Designing a helical minibinder against a DUF2027 domain

The target is a DUF2027 domain-containing protein from Chitinophagaceae, and the sequence used may be a single domain of it.

Target sequence: MIKFSELKQGDYVIAEYEGSRREGEVVRLNGDEKQVCVETEVQEFWYEPDDLYPIPMSDEAMKNLNFSKEIMPDGVVKYKKGSFRMVIPKEGDFSVVEMWYREDRRDHPDVHYVHQLQNHYLQMTKVHLTKEVMA

The site is a patch of beta strands and adjoining loops, where aromatic side chains lie among many glutamates. The binder is a 66-residue miniprotein that meets it with two helices.

Starting design: QFKRITLSRLLRIIQQIRRELAAAEAAAQRDHGSDGDADRRRRRRMRRLQRNLRFTIQQYQRLRRQ

Predicted structure:
């Protein structure tokens, strides 16, 4: 499902071991063996890419990444974080995504999963998109 | 509370990895002329299991000492 080449440090993924799936963060990559170290609530653990699954885009995912949400009168939904904006045609419809950073726009980026959003966000803003740590 | 749950999970994972290593070692001894790709995949898997075992044991011991 996820190609090794798609992953960067800081990406969020779902990791599977012995039938249990847990969300986690990519903390290290081994290119020679194409193995991925993912930190979950339980531990850091090395996975084959075949045991990693993408996190689908959703309103909850955007909330967990600390985006503010605005629903426009025409039904369009905007997710904002600083100067970055992500626009979808209607609530819950992440099939078509438009991204803005200040005046820069990406027309029709291929973003279906959280790690893809994180990678686009990094490319556009030069800052890693992460969940805030609650104190 | 959270510490006890985490220690129990780590111990179970250690036991699971040891079972997988024992099975992989047994299978390697009975392998009759496997091709080079299968042998490389098997050795890669065993190195990953050994690395994960070491990491899990270290995490268990570190948490237990707290």
């Amino acid at each position: 499902m996820i190609k090794f080449s798609e992953l960067k440090q800081g990406d969020y993924v779902i990791a599977e071991y012995e039938g249990s799936r847990r969300e986690g963060e990519v903390v290290r990559l081994n290119g020679d063996e194409k193995q991925v170290c993912v930190e979950t609530e339980v531990q850091e653990f090395w996975y084959e890419p075949d045991d990693l699954y993408p996190i689908p885009m959703s309103d909850e995912a955007m909330k967990n990444l600390n985006f503010s949400k605005e629903i426009m009168p025409d039904g369009v939904v905007k997710y904002k974080k600083g100067s970055f904006r992500m626009v979808i045609p209607k609530e819950g419809d992440f099939s078509v995504v438009e991204m803005w950073y200040r005046e820069d726009r990406r027309d029709h980026p291929d973003v279906h999963y959280v790690h893809q959003l994180q990678n686009h966000y990094l490319q556009m803003t030069k800052v890693h998109l992460t969940k805030e740590v609650m104190a | 509370q959270f510490k006890r749950i985490t220690l129990s999970r780590l111990l179970r994972i250690i036991q699971q990895i040891r079972r997988e290593l024992a099975a992989a070692e047994a299978a390697a001894q009975r392998d009759h002329g496997s091709d080079g790709d299968a042998d490389r995949r098997r050795r890669r898997r065993m190195r990953r299991l050994q690395r994960n075992l070491r990491f899990t044991i270290q995490q268990y011991q570190r948490l237990r000492r707290q």

Nothing here has been measured; both the structures and the effects on binding are computational predictions.

At the outset, the binder's first helix lays Ile13 and Ile17 against the target's Phe45 and reaches target Tyr17 and Glu18. Its second helix runs past target Trp46 and Gln43 and presents arginines to target Glu33 and Glu48. Each step mutates the baseline, meaning the best design so far, and is compared with it. Mutations always refer to the binder.

We begin with p.Arg44His/p.Arg51Met, which I read as a non-event for predicted binding. Binder Arg44 rested against the target's Glu33, which histidine only grazes. Binder Arg51 made a salt bridge to that glutamate, hydrogen-bonded to target Gln35 and lay on target Trp46. Methionine keeps just the tryptophan contact, and binder Arg48 also slips off Gln35. A long, flexible side chain on the indole ring may be enough at position 51. The baseline stays.

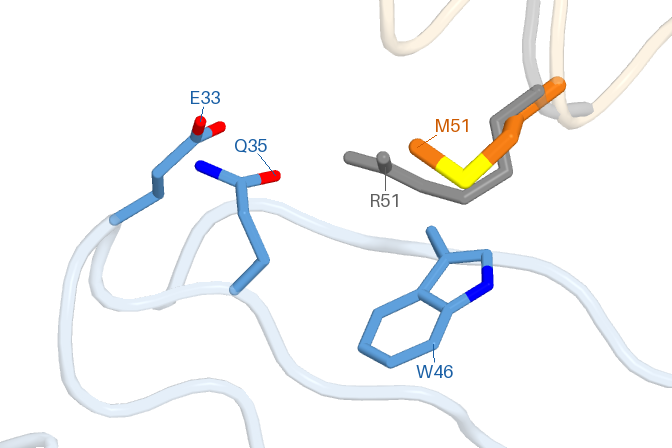
The p.Arg51Met site, with the old side chain in gray, the new one in orange and target Glu33, Gln35 and Trp46 in blue. These views use one predicted model apiece and draw its polar contacts as dashes; the text goes by what most predictions agree on, which may be fewer bonds.

As far as predicted binding goes, p.Arg48Ser is detrimental. The binder's Arg48 stretches across target Gln35 and Trp46 and forms a salt bridge with target Glu48. With serine, the model cannot place the binder reliably, presumably because so short a side chain supplies neither the reach nor the charge.

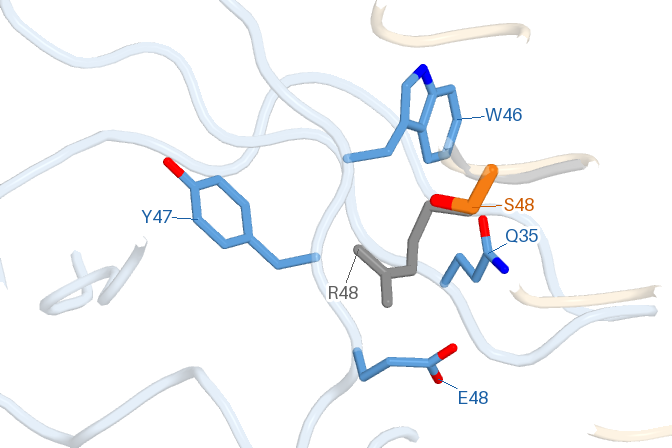
The p.Arg48Ser variant laid onto the earlier pose, with target Gln35, Trp46, Tyr47 and Glu48.

In this model, p.Arg51Tyr appears to leave the binder worse at binding the target. No dependable pose emerges to replace the arginine's contacts with target Glu33, Gln35 and Trp46. Since methionine was tolerated in the first step, lost charge is unlikely to be the whole explanation, and I suspect the rigid ring fits poorly.

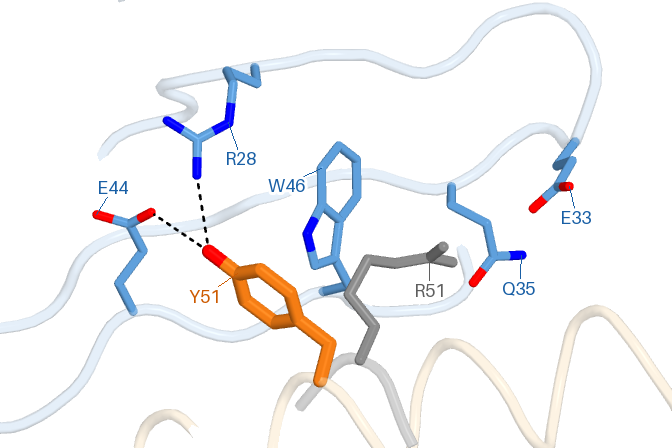
The p.Arg51Tyr site, with target Arg28, Glu33, Gln35, Glu44 and Trp46.

Judged against the baseline, the p.Ile13Val/p.Asn52Leu variant's predicted hold is far looser. Binder Ile13 sat against target Tyr17 and Phe45, while binder Asn52 touched Phe45 and Trp46 and hydrogen-bonded to the Trp46 backbone. Valine offers the aromatic rings less surface, and leucine cannot make that bond. The variant's placement is uncertain, and either mutation could be responsible.

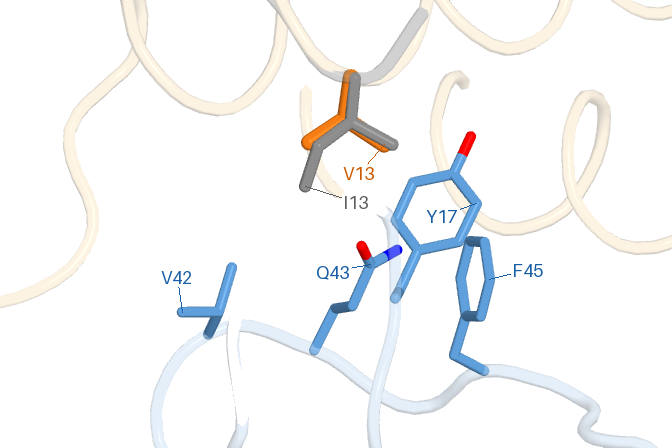
The p.Ile13Val site, with the variant laid onto the earlier pose beside target Tyr17, Val42, Gln43 and Phe45.

The way I see it, p.Arg44Ala is a gain for predicted binding. Alanine still touches target Glu33, with which the arginine had no salt bridge to lose. Elsewhere, binder Gln59 picks up a hydrogen bond to the backbone of target Val42, and binder Leu10 leaves target Gln43. Trimming a long side chain may let the helix settle a little differently. This becomes the baseline.

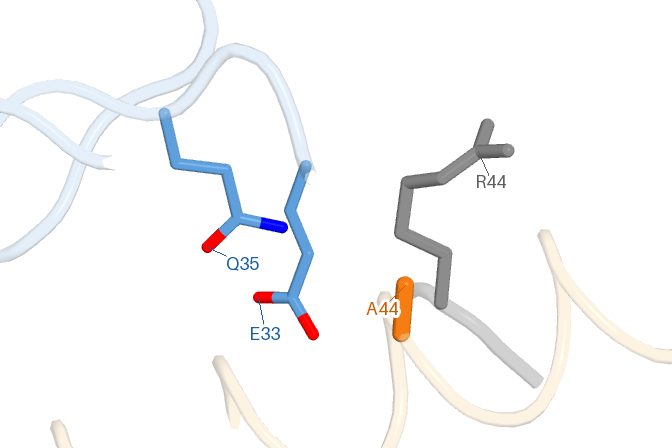
The p.Arg44Ala site, with target Glu33 and Gln35.

For predicted binding, p.Arg47Asp is severely detrimental. The binder's Arg47 formed a salt bridge with target Glu33, and the variant has no convincing docked position. Aspartate would put a negative charge opposite that glutamate, so attraction probably turns into repulsion. The baseline keeps its arginine.

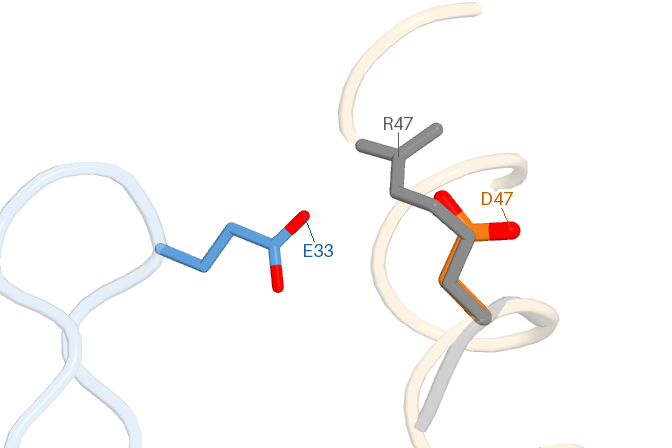
The p.Arg47Asp variant laid onto the earlier pose, with target Glu33.

With p.Ala44Leu/p.Arg51Asn, the modelled binder comes out much worse at binding. Leucine touches target Glu33 as alanine did. Asparagine, however, loses the arginine's links to target Glu33 and Gln35 and hardly reaches Trp46, the contact methionine preserved. That points to side-chain length at position 51, although the extra bulk at 44 may contribute.

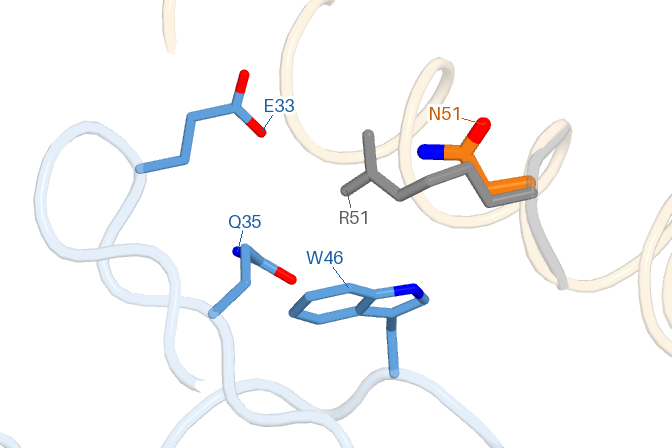
The p.Arg51Asn site, with target Glu33, Gln35 and Trp46.

Next to the baseline, the p.Arg48Gln variant has a much looser computed hold. The arginine was lying on target Gln35 and Trp46 and pairing with target Glu48, and glutamine yields no trustworthy pose. It is longer than serine but equally uncharged, so I infer that this position needs arginine's positive charge, its full reach, or both.

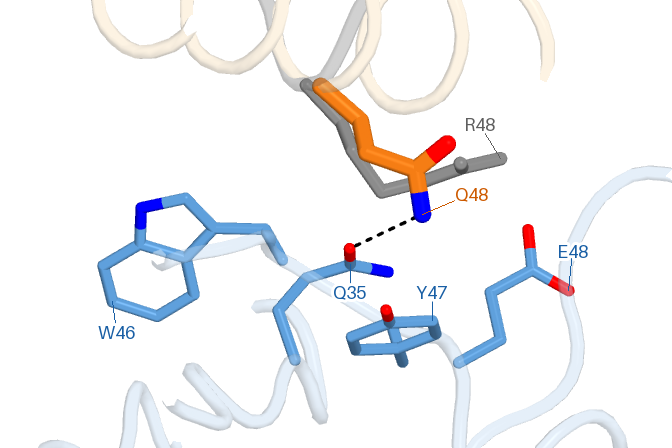
The p.Arg48Gln site, with target Gln35, Trp46, Tyr47 and Glu48.

Then p.Arg51Tyr returns, now alongside Ala44, and I read it as a large loss for predicted binding. Again the arginine's contacts with target Glu33, Gln35 and Trp46 give way to a complex the model is unsure of. Shrinking binder residue 44 has evidently done nothing to accommodate the ring.

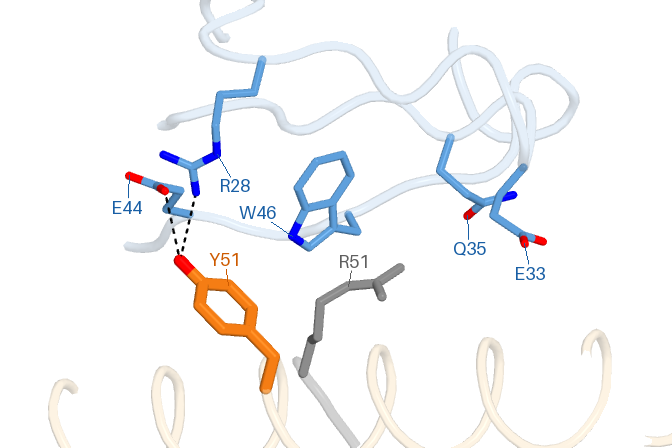
The p.Arg51Tyr site, with target Arg28, Glu33, Gln35, Glu44 and Trp46.

On the first helix, p.Gln16Met is detrimental as far as computed binding goes. In the baseline, binder Gln16 both touches target Glu18 and hydrogen-bonds to it. Methionine keeps the contact without the bond, which likely leaves the carboxylate with a less suitable, nonpolar neighbour.

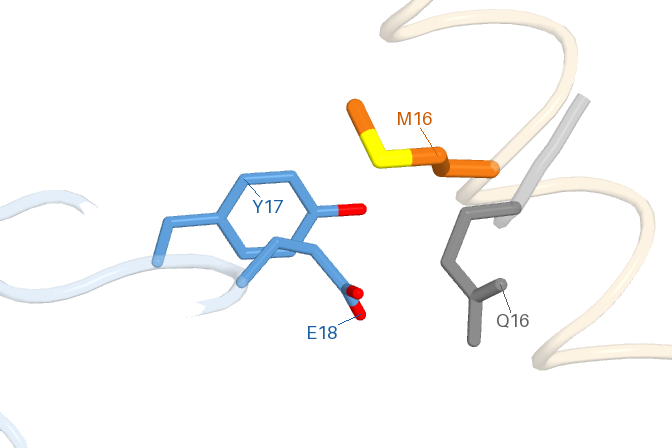
The p.Gln16Met site, with target Tyr17 and Glu18.

In this model, p.Arg9Tyr/p.Ile17Leu appears to make the binder far better at binding. Binder Arg9 sat close to the target's Arg22, positive against positive. Tyrosine removes that pairing and settles against target Val42, which binder Thr6 now contacts too. Leucine at 17 rests on target Phe45 as isoleucine did, and it generally suits a helix better. The visible changes centre on position 9, but neither mutation is tested alone. Both enter the baseline.

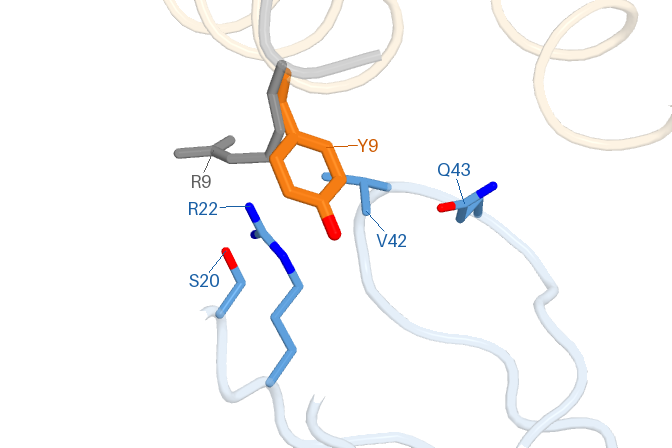
The p.Arg9Tyr site, with target Ser20, Arg22, Val42 and Gln43.

Against this new baseline, the predicted hold of p.Phe2Pro/p.Thr6His is neither firmer nor looser. Binder Phe2 only brushed target Glu41, and proline makes no lasting contact. Histidine keeps threonine's contact with target Val42 and adds Glu41, while binder Tyr9 gains target Ser20 and binder Leu10 gains Val42. Extra touching at this edge seems to buy little, and neither mutation is kept.

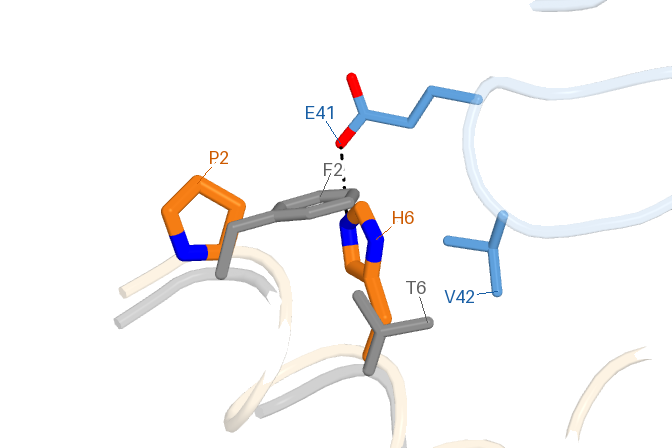
The p.Phe2Pro/p.Thr6His sites, with target Glu41 and Val42.

To my eye, p.Phe55Leu is a gain for predicted binding. The binder's phenylalanine lay against target Trp46, whereas leucine only skims target Glu44, Phe45 and Trp46. The contacts do not explain the improvement, though a smaller side chain might let the neighbouring residues seat more comfortably. Leu55 joins the baseline.

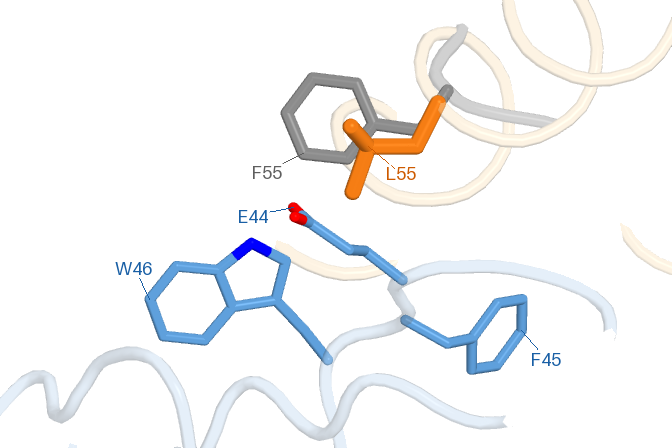
The p.Phe55Leu site, with target Glu44, Phe45 and Trp46.

Where predicted binding is concerned, p.Phe2Arg is neutral. In the current baseline, binder Phe2 leans on target Glu41. Arginine could in principle pair with that glutamate, yet it forms no persistent contact. As with proline, the tip of the helix seems to matter little, and phenylalanine stays.

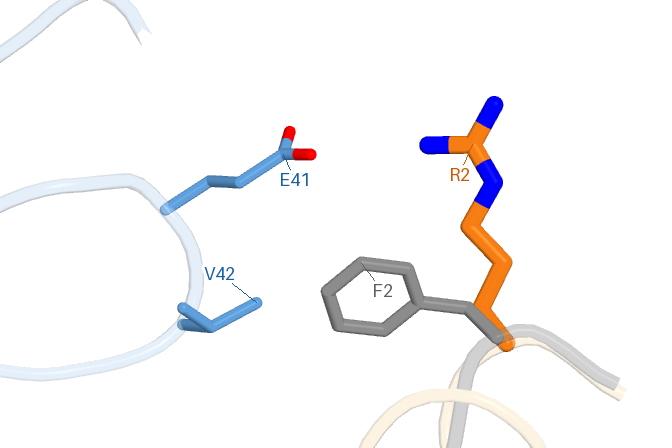
The p.Phe2Arg site, with target Glu41 and Val42.

The pair p.Leu55Ile/p.Gln59Tyr appears to leave the modelled binder no better or worse at binding. Isoleucine, like leucine, makes only glancing contacts, here with target Gln43, Glu44 and Trp46. Tyrosine gives up glutamine's hydrogen bond to the target's Val42 backbone but lies against target Gln43 and Glu44, and binder Phe2 leaves target Glu41. The ring's broader surface may offset the lost bond. The baseline is unchanged.

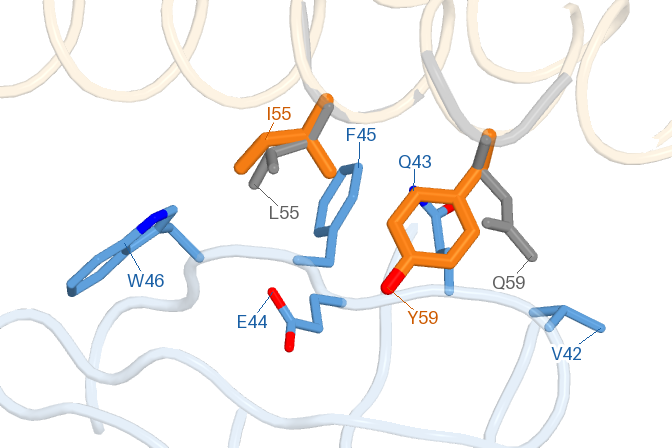
The p.Leu55Ile/p.Gln59Tyr sites, with target Val42, Gln43, Glu44, Phe45 and Trp46.

Compared with the baseline, p.Asn52Leu/p.Leu55Ile has a far looser predicted hold. The binder docks differently, with its Leu52 against target Arg28 and its Ile55 against target Glu44. Asparagine's contacts with target Phe45 and Trp46 are gone, including the backbone hydrogen bond. Ile55 was tolerated in the previous pair, and both variants carrying Leu52 fare badly, so I suspect Asn52 helps fix the helix in register along the strand.

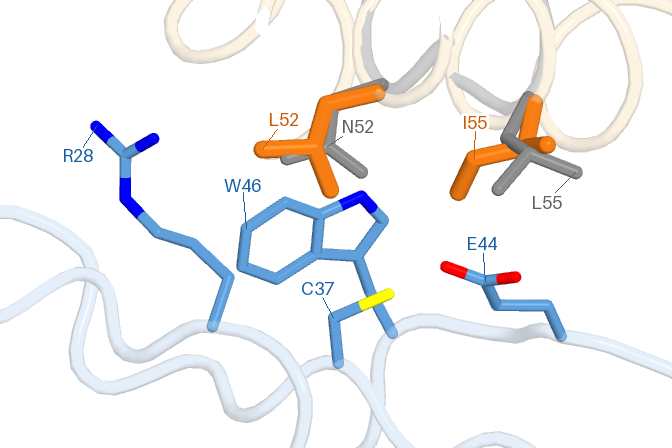
The p.Asn52Leu/p.Leu55Ile sites, with the old binder laid onto the new pose beside target Arg28, Cys37, Glu44 and Trp46.

As I see it, p.Tyr9Ile/p.Arg51Met is a non-event for predicted binding. Isoleucine only grazes target Arg22 and Val42, and methionine again keeps Trp46 while dropping the polar links to target Glu33 and Gln35. Binder Leu10 gains target Val42 and binder Leu17 gains target Tyr17, as binder Phe2 and Thr6 lose their contacts. This suggests that shedding the positive charge at position 9 matters more than having a ring there. The pair is not carried forward.

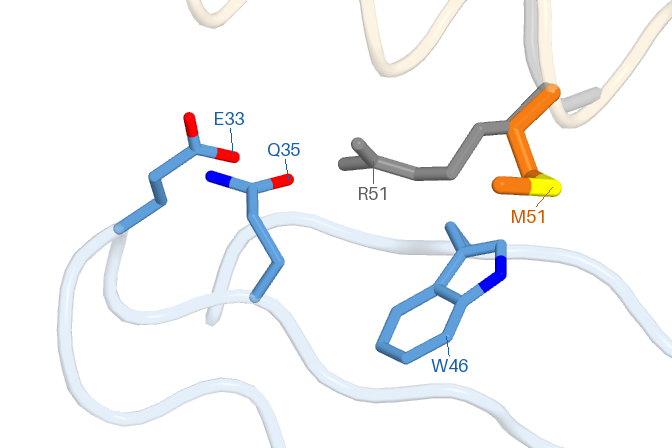
The p.Arg51Met site, with target Glu33, Gln35 and Trp46.

In terms of predicted binding, p.Thr56Leu/p.Gln59Glu is strongly detrimental. Leucine touches target Gln43 and Phe45 but cannot replace threonine's hydrogen bond to Gln43. Glutamate loses glutamine's contact with Gln43 and its bond to the target's Val42 backbone, and it brings negative charge to an acidic surface. Binder Phe2, Thr6 and Leu10 also lose their contacts. Tyrosine did without the backbone bond, so the new charge or the change at 56 is the likelier cause, though I cannot separate them.

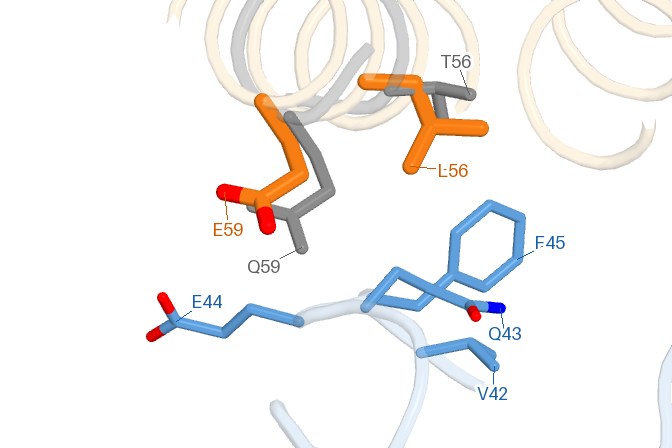
The p.Thr56Leu/p.Gln59Glu sites, with target Val42, Gln43, Glu44 and Phe45.

The best design overall is therefore p.Arg9Tyr/p.Ile17Leu/p.Arg44Ala/p.Phe55Leu. It is predicted to bind far better than the starting design, and its interface is modelled with confidence.

Final design: QFKRITLSYLLRIIQQLRRELAAAEAAAQRDHGSDGDADRRRRARMRRLQRNLRLTIQQYQRLRRQ

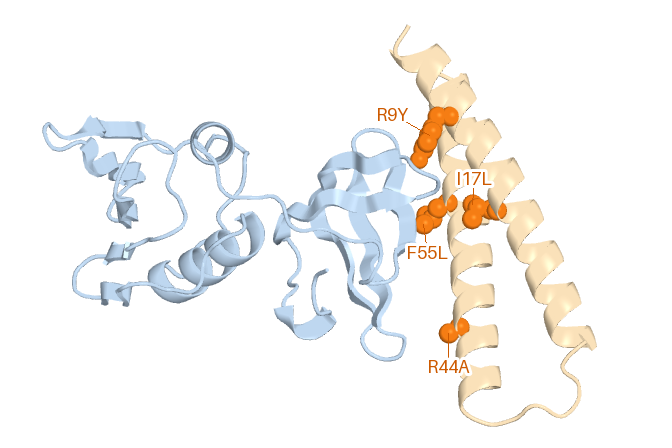
The whole final complex, with the target in pale blue, the binder in pale orange and the side chains that differ from the start as orange spheres.

For this target, the predictions favor a nonpolar core supported by well-placed charges and hydrogen bonds. On the first helix, that means aliphatic side chains at binder positions 13 and 17 against target Phe45, a hydrogen-bonding glutamine at 16 for target Glu18, and an uncharged tyrosine or isoleucine at 9, near target Val42 and Arg22. Positions 2 and 6 look permissive.

On the second helix, they favor arginines at binder positions 47 and 48, facing target Glu33 and Glu48, and a long, flexible arginine or methionine at 51 over target Trp46. Alanine suits position 44, and leucine is preferred to phenylalanine at 55. Asn52 and Thr56 look worth keeping for their hydrogen bonds to the target's Trp46 backbone and to Gln43, though both were changed only in pairs. Position 59 appears to accept glutamine or tyrosine.

The predictions argue against aspartate at 47, shorter neutral residues at 48, tyrosine at 51 and methionine at 16. On the evidence of paired mutations, I would also avoid a positive charge at 9, a short side chain at 51, leucine at 52, and leucine at 56 together with glutamate at 59.